Mutating an antibody against a Phenylobacterium STAS domain

The target was a STAS domain-containing protein from Phenylobacterium, possibly just one domain of it: MGWRKLSGAGHAVVEVEGCLDSANCPEFQAFLADAAADAAARDEQLEIDLTHLREISSHGLRALACAQHEARRIVLTCPAGRVREILTISRLDSVFRVRAPAIHFVGPSGSVPDLPTSGPVSLSPAGPAPVRAAEA

The starting antibody Fv had these heavy (HC) and light (LC) chains, each numbered sequentially: VH: EVQLVESGGGLIQPGGSLRLSCAASGLTFSGYAVSWVRQAPGKGLEWVSVIYAKGETDYADSVKGRFTISRDNSKNTLYLQMNSLRAEDTAVYYCARSENGLSSWGQGTLVTVSS VL: DIQMTQSPSSLSASVGDRVTITCQASQDIYEHLNWYQQKPGKAPKLLIYDADYLQTGVPSRFSGSGSGTDFTFTISSLQPEDIATYYCQQTYDVVKTFGQGTRLEIK

In silico complex, binder last:
């Protein structure tokens, strides 16, 4: 259970892990609103990294949605799985750009790549949303 | 209606100093990042410096230590103090306010550094 | 600094043509890329932000796409008023590097 802000060149990242529930969401919502306001003041994107988030309640979804009051350029990084499905059911993937986490290859010296013998191999890094019409 | 107007450009010798101003009307600088971008004659755009809403600043390496960006929100004005000017600083200097990128631009002021 | 390389450096096209300009970053910048138009003698104008969002008031014939290192800017049907130089800019790094520009002329 926890969250932290990483400062970096050109954008900010809030990493979230564990479970977002009714007990911790008031603190999380306040933290996220502050991070979003800071990003907006710098005209920077805020990334909310949900890669290690296992569970999210309706209170957690509300905290995410409320952050958009402070900043318009928010991206959610979220792997395929239960949290991603909840973002879709709640339609937060219509509010925010959602991308998958980057796939990190660690190739040993002289390594042989794993090749599929009978099934697909998922090696794709996450990309941004498809090209879409501008907001009027 | 919305205007950013740069001033203070001119001809200066190498090693000299100039102070550029950018006055805004129809929009506010307070609460927004505001930047200087320059363009040498016949060349492309080069980002120079930014001052953020909370007062932090960043600079391109080529000007760091010689240029100082500042703002006066009560006058809705951005400044660029340019010291130790070099021939390669010759350019049109634009001010721009950021809102999802450099969304509002002035028309620029020419700085010529020549002996 | 992150280097931004545009292709082509210049091009000439006819009214009604589909025009494509590309921009390549020297490292992954995700979607942190903007496109600007600069008409001769004028200040630049923001067209596209964050790779594919159209700025308010910009005609819908302009679009952008891409992520990572490879980005594309498209004019679906070229108009006479689109004579300009087009610049990409990465916004991932603190130093917001521009591409060298692409000069577009009408035949």
């Amino acid at each position: 259970m926890g969250w932290r802000k990483l400062s970096g060149a050109g954008h900010a990242v809030v990493e979230v892990e564990g479970c977002l529930d009714s007990a911790n969401c008031p603190e999380f919502q306040a933290f996220l609103a502050d991070a979003a306001a800071d990003a907006a003041a710098r005209d920077e994107q805020l990334e909310i990294d949900l890669t290690h988030l296992r569970e999210i309640s309706s209170h957690g979804l509300r905290a995410l949605a409320c952050a958009q009051h402070e900043a318009r350029r928010i991206v959610l990084t979220c792997p395929a799985g239960r949290v991603r499905e909840i973002l879709t059911i709640s339609r937060l993937d219509s509010v925010f750009r959602v991308r998958a986490p980057a796939i990190h290859f660690v190739g040993p010296s002289g390594s042989v790549p794993d090749l599929p013998t009978s099934g697909p191999v998922s090696l794709s890094p996450a990309g941004p949303a498809p090209v879409r019409a501008a907001e009027a | 209606e919305v205007q950013l107007v740069e001033s203070g450009g001119g001809l200066i010798q190498p090693g000299g100093s100039l102070r550029l101003s950018c006055a805004a009307s129809g929009l506010t600088f307070s609460g927004y990042a505001v930047s200087w971008v320059r363009q040498a004659p016949g060349k492309g755009l080069e980002w120079v410096s930014v001052i953020y809403a909370k007062g932090e600043t960043d600079y391109a390496d080529s000007v760091k230590g010689r240029f100082t960006i500042s703002r006066d929100n009560s006058k809705n004005t951005l400044y660029l103090q340019m010291n130790s000017l070099r021939a390669e600083d010759t350019a049109v200097y634009y001010c721009a306010r950021s809102e999802n990128g450099l969304s509002s631009w002035g028309q620029g002021t020419l700085v010529t550094v020549s002996s | 600094d992150i280097q931004m390389t545009q292709s082509p450096s210049s091009l000439s096209a006819s009214v009604g043509d589909r025009v494509t300009i590309t921009c390549q970053a020297s490292q992954d910048i995700y979607e942190h890329l903007n496109w600007y138009q600069q008409k001769p003698g004028k200040a630049p104008k923001l067209l596209i932000y964050d790779a594919d969002y159209l700025q308010t008031g910009v005609p819908s014939r302009f679009s952008g796409s891409g992520s990572g290192t490879d980005f594309t800017f498209t004019i679906s049907s070229l108009q006479p008023e689109d004579i300009a130089t087009y610049y990409c800019q990465q916004t991932y790094d603190v130093v917001k590097t521009f591409g060298q520009g692409t000069r577009l002329e009408i035949k």

All structures and binding effects were computed, not measured.

The first design changed LC Tyr53 to Thr, and predicted binding was far weaker. In CDR-L2, the tyrosine had lain against target Arg97, and with threonine the model could not place the antibody reliably. A short, branched side chain probably could not replace the broad face that a ring offers arginine.

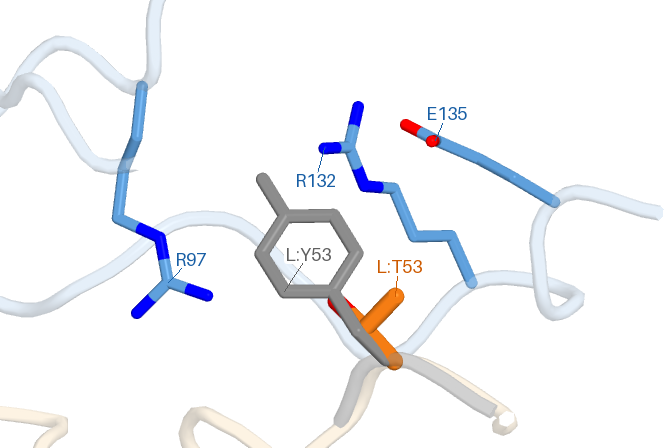
LC Tyr53 to Thr near target Arg97 and Arg132, overlaid on the earlier pose, with the old side chain gray, the new one orange and target residues blue. Only one of the repeated predictions is pictured each time, with dashes for its possible hydrogen bonds; a bond that most other predictions lack is treated as absent in the text.

Next, LC Tyr53 to Phe came with LC Tyr92 to Leu, and the pair scored level with the start. Phenylalanine still rested on target Arg97, suggesting that the ring mattered more than its hydroxyl. In CDR-L3, leucine lost a backbone hydrogen bond to target Gly10, while LC His32 gained a hydrogen bond to target His11. Neither mutation was kept.

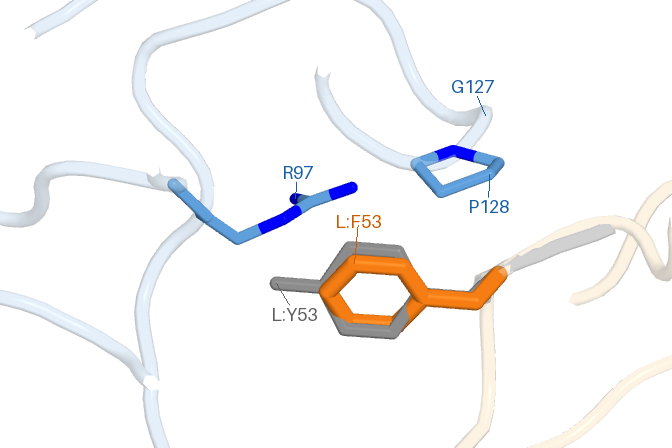
LC Tyr53 to Phe with target Arg97, the old antibody overlaid on the new pose.

Changing LC Tyr30 to Glu left predicted binding about the same, and the start remained the running best. This CDR-L1 tyrosine had only grazed target Arg99, and glutamate merely brushed target Ala9 and His11. Neither seemed to contribute much.

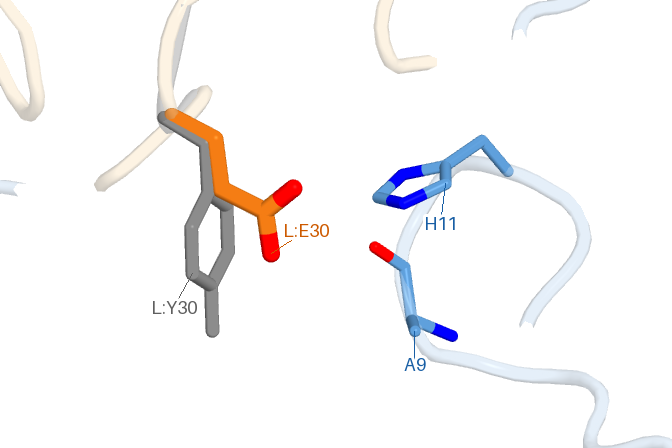
LC Tyr30 to Glu with target Ala9 and His11, the old antibody overlaid on the new pose.

HC Glu56 to Trp was predicted to destabilize the complex severely. The CDR-H2 glutamate had formed a salt bridge with target Arg42, and no dependable pose emerged without it. Lost charge, added bulk or both could have been responsible.

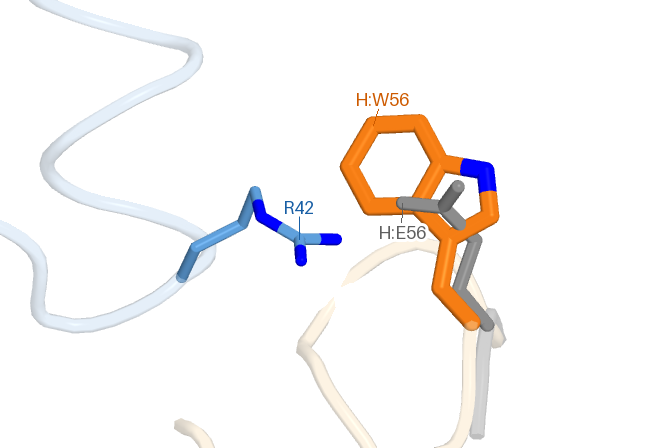
HC Glu56 to Trp beside target Arg42, overlaid on the earlier pose.

With HC Lys54 to Arg, also in CDR-H2, the design scored above the start. Lysine had made a salt bridge to Asp38, on a target helix. Arginine preserved it and also packed against target Asp38 and Ala41, so its broad, flat tip probably added surface while keeping the right charge. This became the running best.

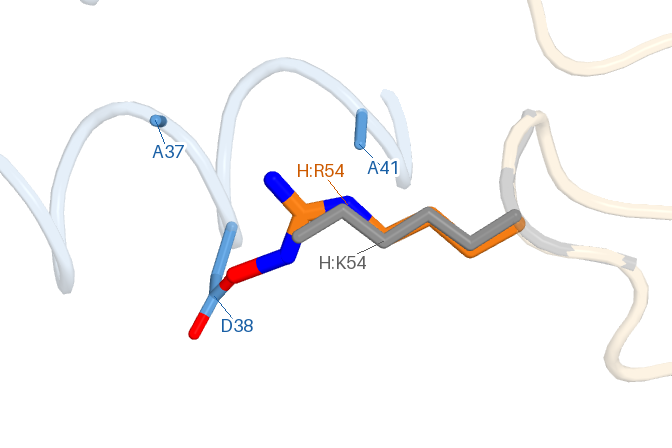
HC Lys54 to Arg with target Ala37, Asp38 and Ala41.

A design combining LC Asp52 to Glu and LC Asp93 to Asn was inferior by the score. The salt bridge from LC Asp52 to target Arg97 vanished, as did two other light-chain hydrogen bonds, while LC position 93 stayed at the fringe. The longer acid was the likelier culprit, though it was never tested alone.

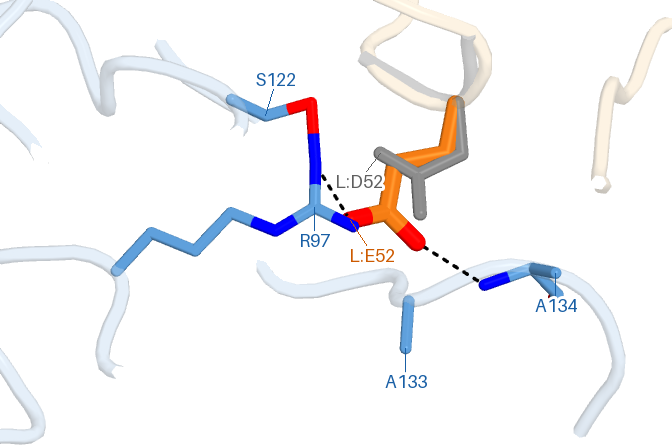
LC Asp52 to Glu near target Arg97 and Ala133, the old antibody overlaid on the new pose.

HC Leu102 to Arg, in CDR-H3, made the antibody less likely to bind, by the model. Neither side chain touched the target consistently. The pose moved and LC Val94 left target Ala9, but other contacts formed, so the cause was unclear.

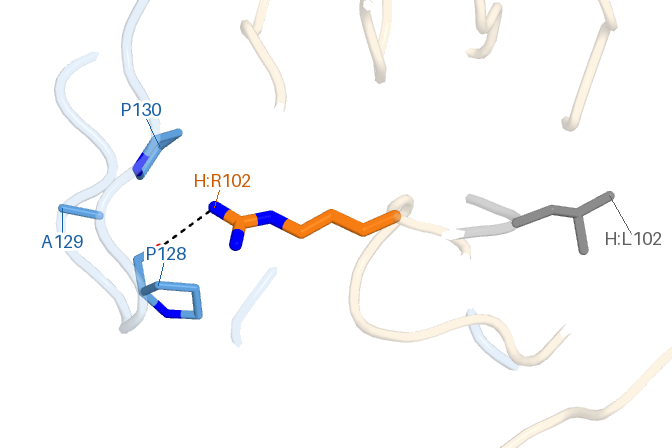
HC Leu102 to Arg near target Pro128, Ala129 and Pro130, the old antibody overlaid on the new pose.

When HC Ser98 was changed to Tyr, predicted binding was weaker. In CDR-H3, serine had rested against target Asp43, and tyrosine spread across target Ala41 and Arg42 as well. However, CDR-L1 lost contacts with target Gln45, Arg97 and Arg99. The ring apparently gained its local packing by displacing the light chain.

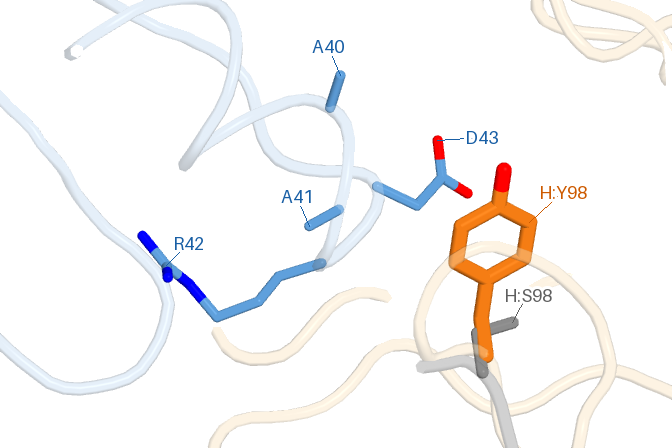
HC Ser98 to Tyr with target Ala41, Arg42 and Asp43, the old antibody overlaid on the new pose.

The pairing of HC Tyr52 to Asp with LC Tyr92 to Asn scored far below the running best. The tyrosines had packed against target Arg42 and His11, respectively, and without them the model found no convincing pose. An acid near arginine might look attractive, but it evidently did not offset losing both rings. The two effects could not be separated.

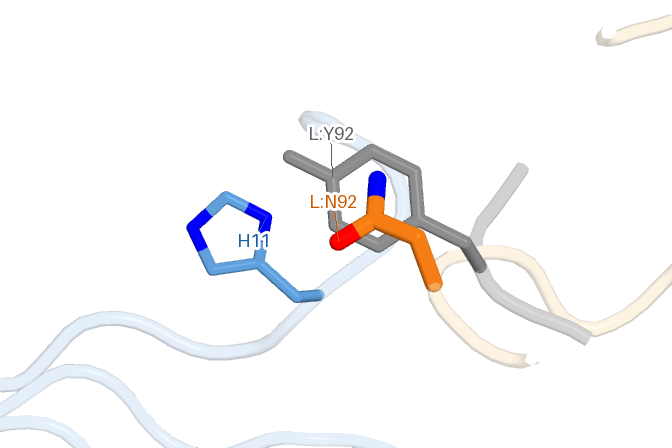
LC Tyr92 to Asn beside target His11.

HC Glu56 to Ser together with LC His32 to Phe was predicted to destabilize the complex. Serine reduced the salt bridge with target Arg42 to a hydrogen bond. In CDR-L1, phenylalanine retained the packing on target His11 and Gln45 but had no polar atom to hydrogen-bond with the latter. Either loss could have mattered.

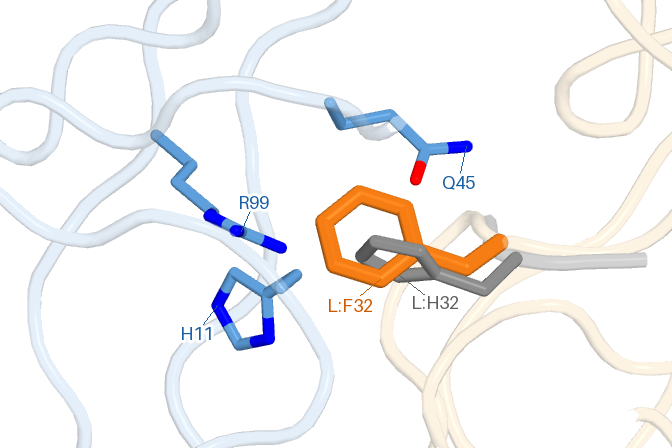
LC His32 to Phe with target His11, Gln45 and Arg99.

For LC Asp50 to Glu, in CDR-L2, predicted binding was much weaker. The acid lost its salt bridge with target Arg73 and engaged target Gln45 instead. As the pose changed, the backbone hydrogen bonds from HC Asn100 and HC Gly101 to target Asp43 also broke. One extra methylene seemed enough to disturb both chains, even with the charge conserved.

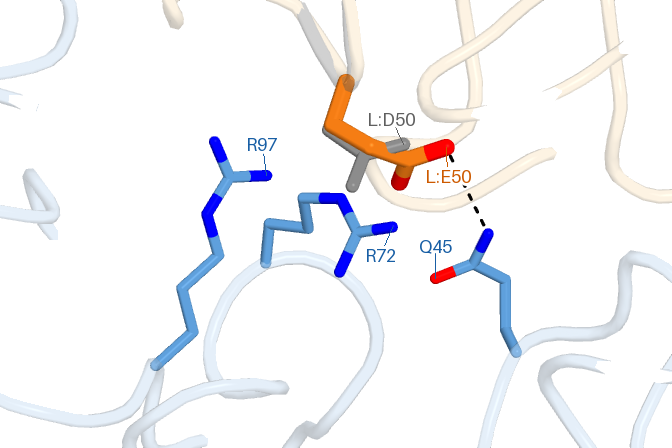
LC Asp50 to Glu with target Gln45, Arg72 and Arg97, the old antibody overlaid on the new pose.

LC Tyr30 to Lys was predicted to stabilize the complex. In the running best, the tyrosine had packed on target Arg99. Lysine did so too, and added a salt bridge to Glu47 on a target strand, while LC Tyr92 gained a backbone hydrogen bond to target His11. These gains probably outweighed the repulsion from Arg99, and the earlier glutamate could not have made that bridge. The lysine joined HC Arg54 in the running best.

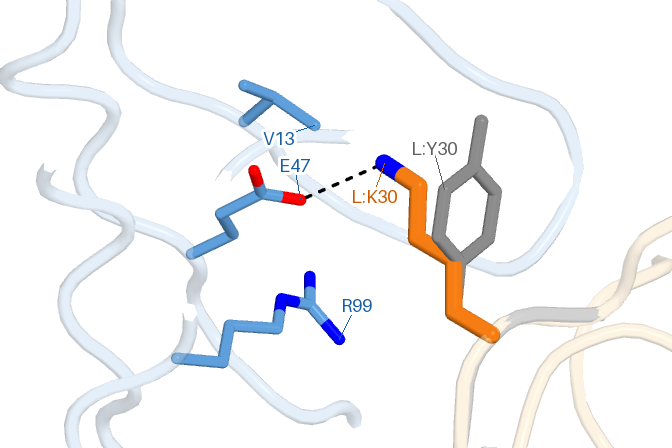
LC Tyr30 to Lys with target Val13, Glu47 and Arg99, the old antibody overlaid on the new pose.

The design carrying LC Tyr92 to Gln scored below the running best. Both the packing and the backbone hydrogen bond at target His11 disappeared, along with the CDR-H3 backbone bonds to target Asp43. The ring may have helped seat the antibody here, although leucine had been tolerated in an earlier pair, before this position engaged His11.

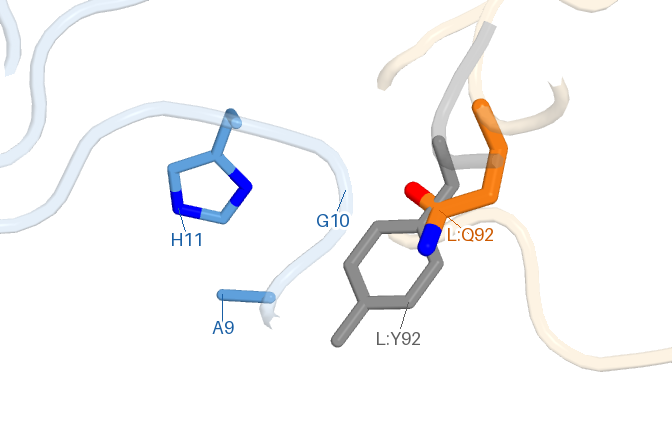
LC Tyr92 to Gln with target Ala9, Gly10 and His11.

With HC Asn100 to Glu and LC Thr91 to Ser, the antibody was far less likely to bind, by the model. No reliable pose remained. The CDR-H3 asparagine had packed on target Arg73 and made a backbone hydrogen bond to target Asp43, whereas the CDR-L3 threonine had hardly reached the target. Placing an acid near Asp43 was a plausible cause, but was not isolated.

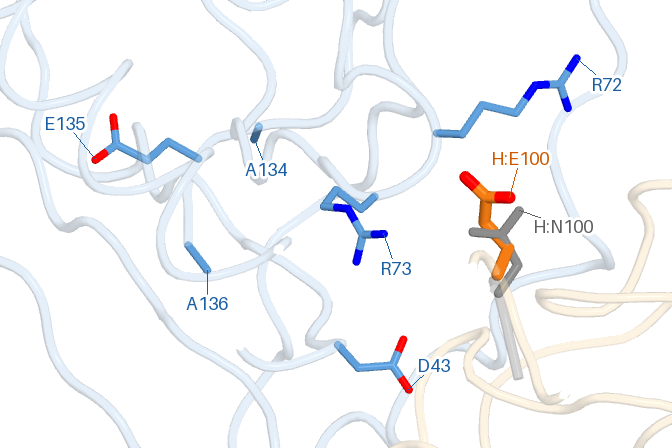
HC Asn100 to Glu with target Asp43, Arg72 and Arg73.

Then HC Ala33 to Val was combined with HC Leu102 to Arg, and the design was superior by the score. In CDR-H1, alanine had made no lasting contact, but valine reached target Arg42 and Asp43. HC Ser98 and LC Tyr49 gained hydrogen bonds to target Asp43 and Arg72, respectively. The new arginine sat near the like charge of target Arg72 and had scored poorly alone, which pointed toward the valine. Still, valine was never tried alone, and the background had changed. Both mutations were carried forward.

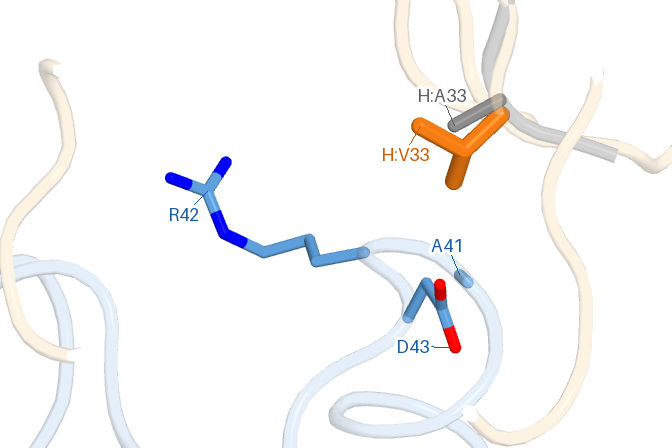
HC Ala33 to Val with target Ala41, Arg42 and Asp43.

After LC Asp28 was changed to Leu, predicted binding was weaker. Neither residue made steady contact from this CDR-L1 position, so any effect was presumably indirect. The pose moved, and LC Tyr49 lost its hydrogen bond to target Arg72.

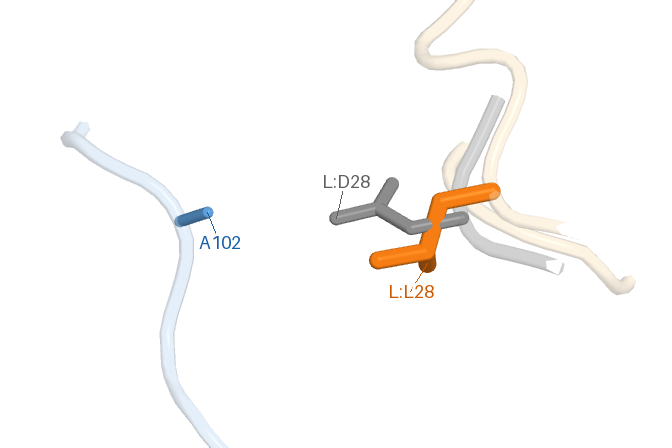
LC Asp28 to Leu near target Ala102.

HC Ser98 to Tyr, tried on this newer background, scored about even with the running best and was not kept. It traded a hydrogen bond to target Asp43 for packing on the same residue, and LC Glu31 lost its hydrogen bond to target Gln45. The cost of the ring thus seemed to depend on its surroundings.

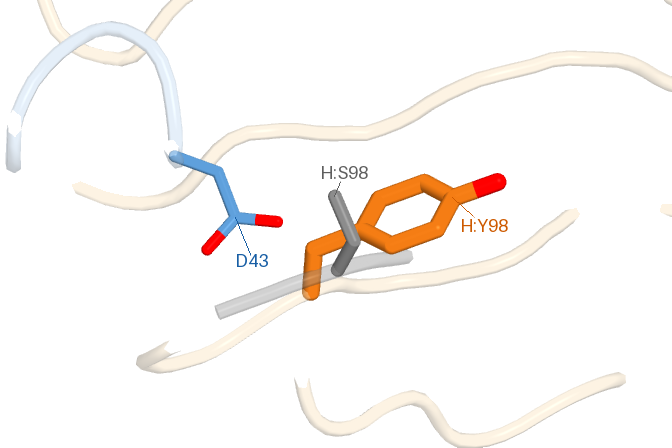
HC Ser98 to Tyr beside target Asp43.

The best design overall carried HC Ala33 to Val, HC Lys54 to Arg, HC Leu102 to Arg and LC Tyr30 to Lys. It scored far above the start, with a confidently modelled interface, and had these sequences: VH: EVQLVESGGGLIQPGGSLRLSCAASGLTFSGYVVSWVRQAPGKGLEWVSVIYARGETDYADSVKGRFTISRDNSKNTLYLQMNSLRAEDTAVYYCARSENGRSSWGQGTLVTVSS VL: DIQMTQSPSSLSASVGDRVTITCQASQDIKEHLNWYQQKPGKAPKLLIYDADYLQTGVPSRFSGSGSGTDFTFTISSLQPEDIATYYCQQTYDVVKTFGQGTRLEIK

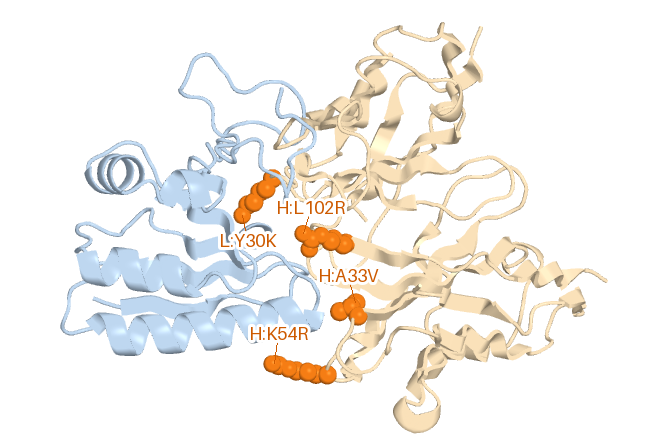
The whole final complex, with the target pale blue, the antibody pale orange and the mutated side chains as orange spheres.

What did this target want? On the heavy chain, the predictions favored arginine at 54 for target Asp38, and tyrosine at 52 and valine at 33 against target Arg42. They also favored keeping an acid near Arg42, although HC Asp58 made that bridge in the best design, in place of HC Glu56. Target Asp43 was held by HC Ser98 and the backbone of HC Asn100 and HC Gly101.

On the light chain, the predictions favored lysine at 30 for target Glu47, short aspartates at 50 and 52 for target Arg73 and Arg97, and an aromatic ring at 53 over Arg97. LC Glu31 and LC His32 supplied polar partners for target Arg99 and Gln45, and LC Tyr92 covered target His11. The model disfavored designs that lengthened those aspartates, swapped contacting rings for smaller polar residues, or put tryptophan at HC 56 or an acid at HC 100. Extra contacts looked worthwhile only when the rest of the interface held.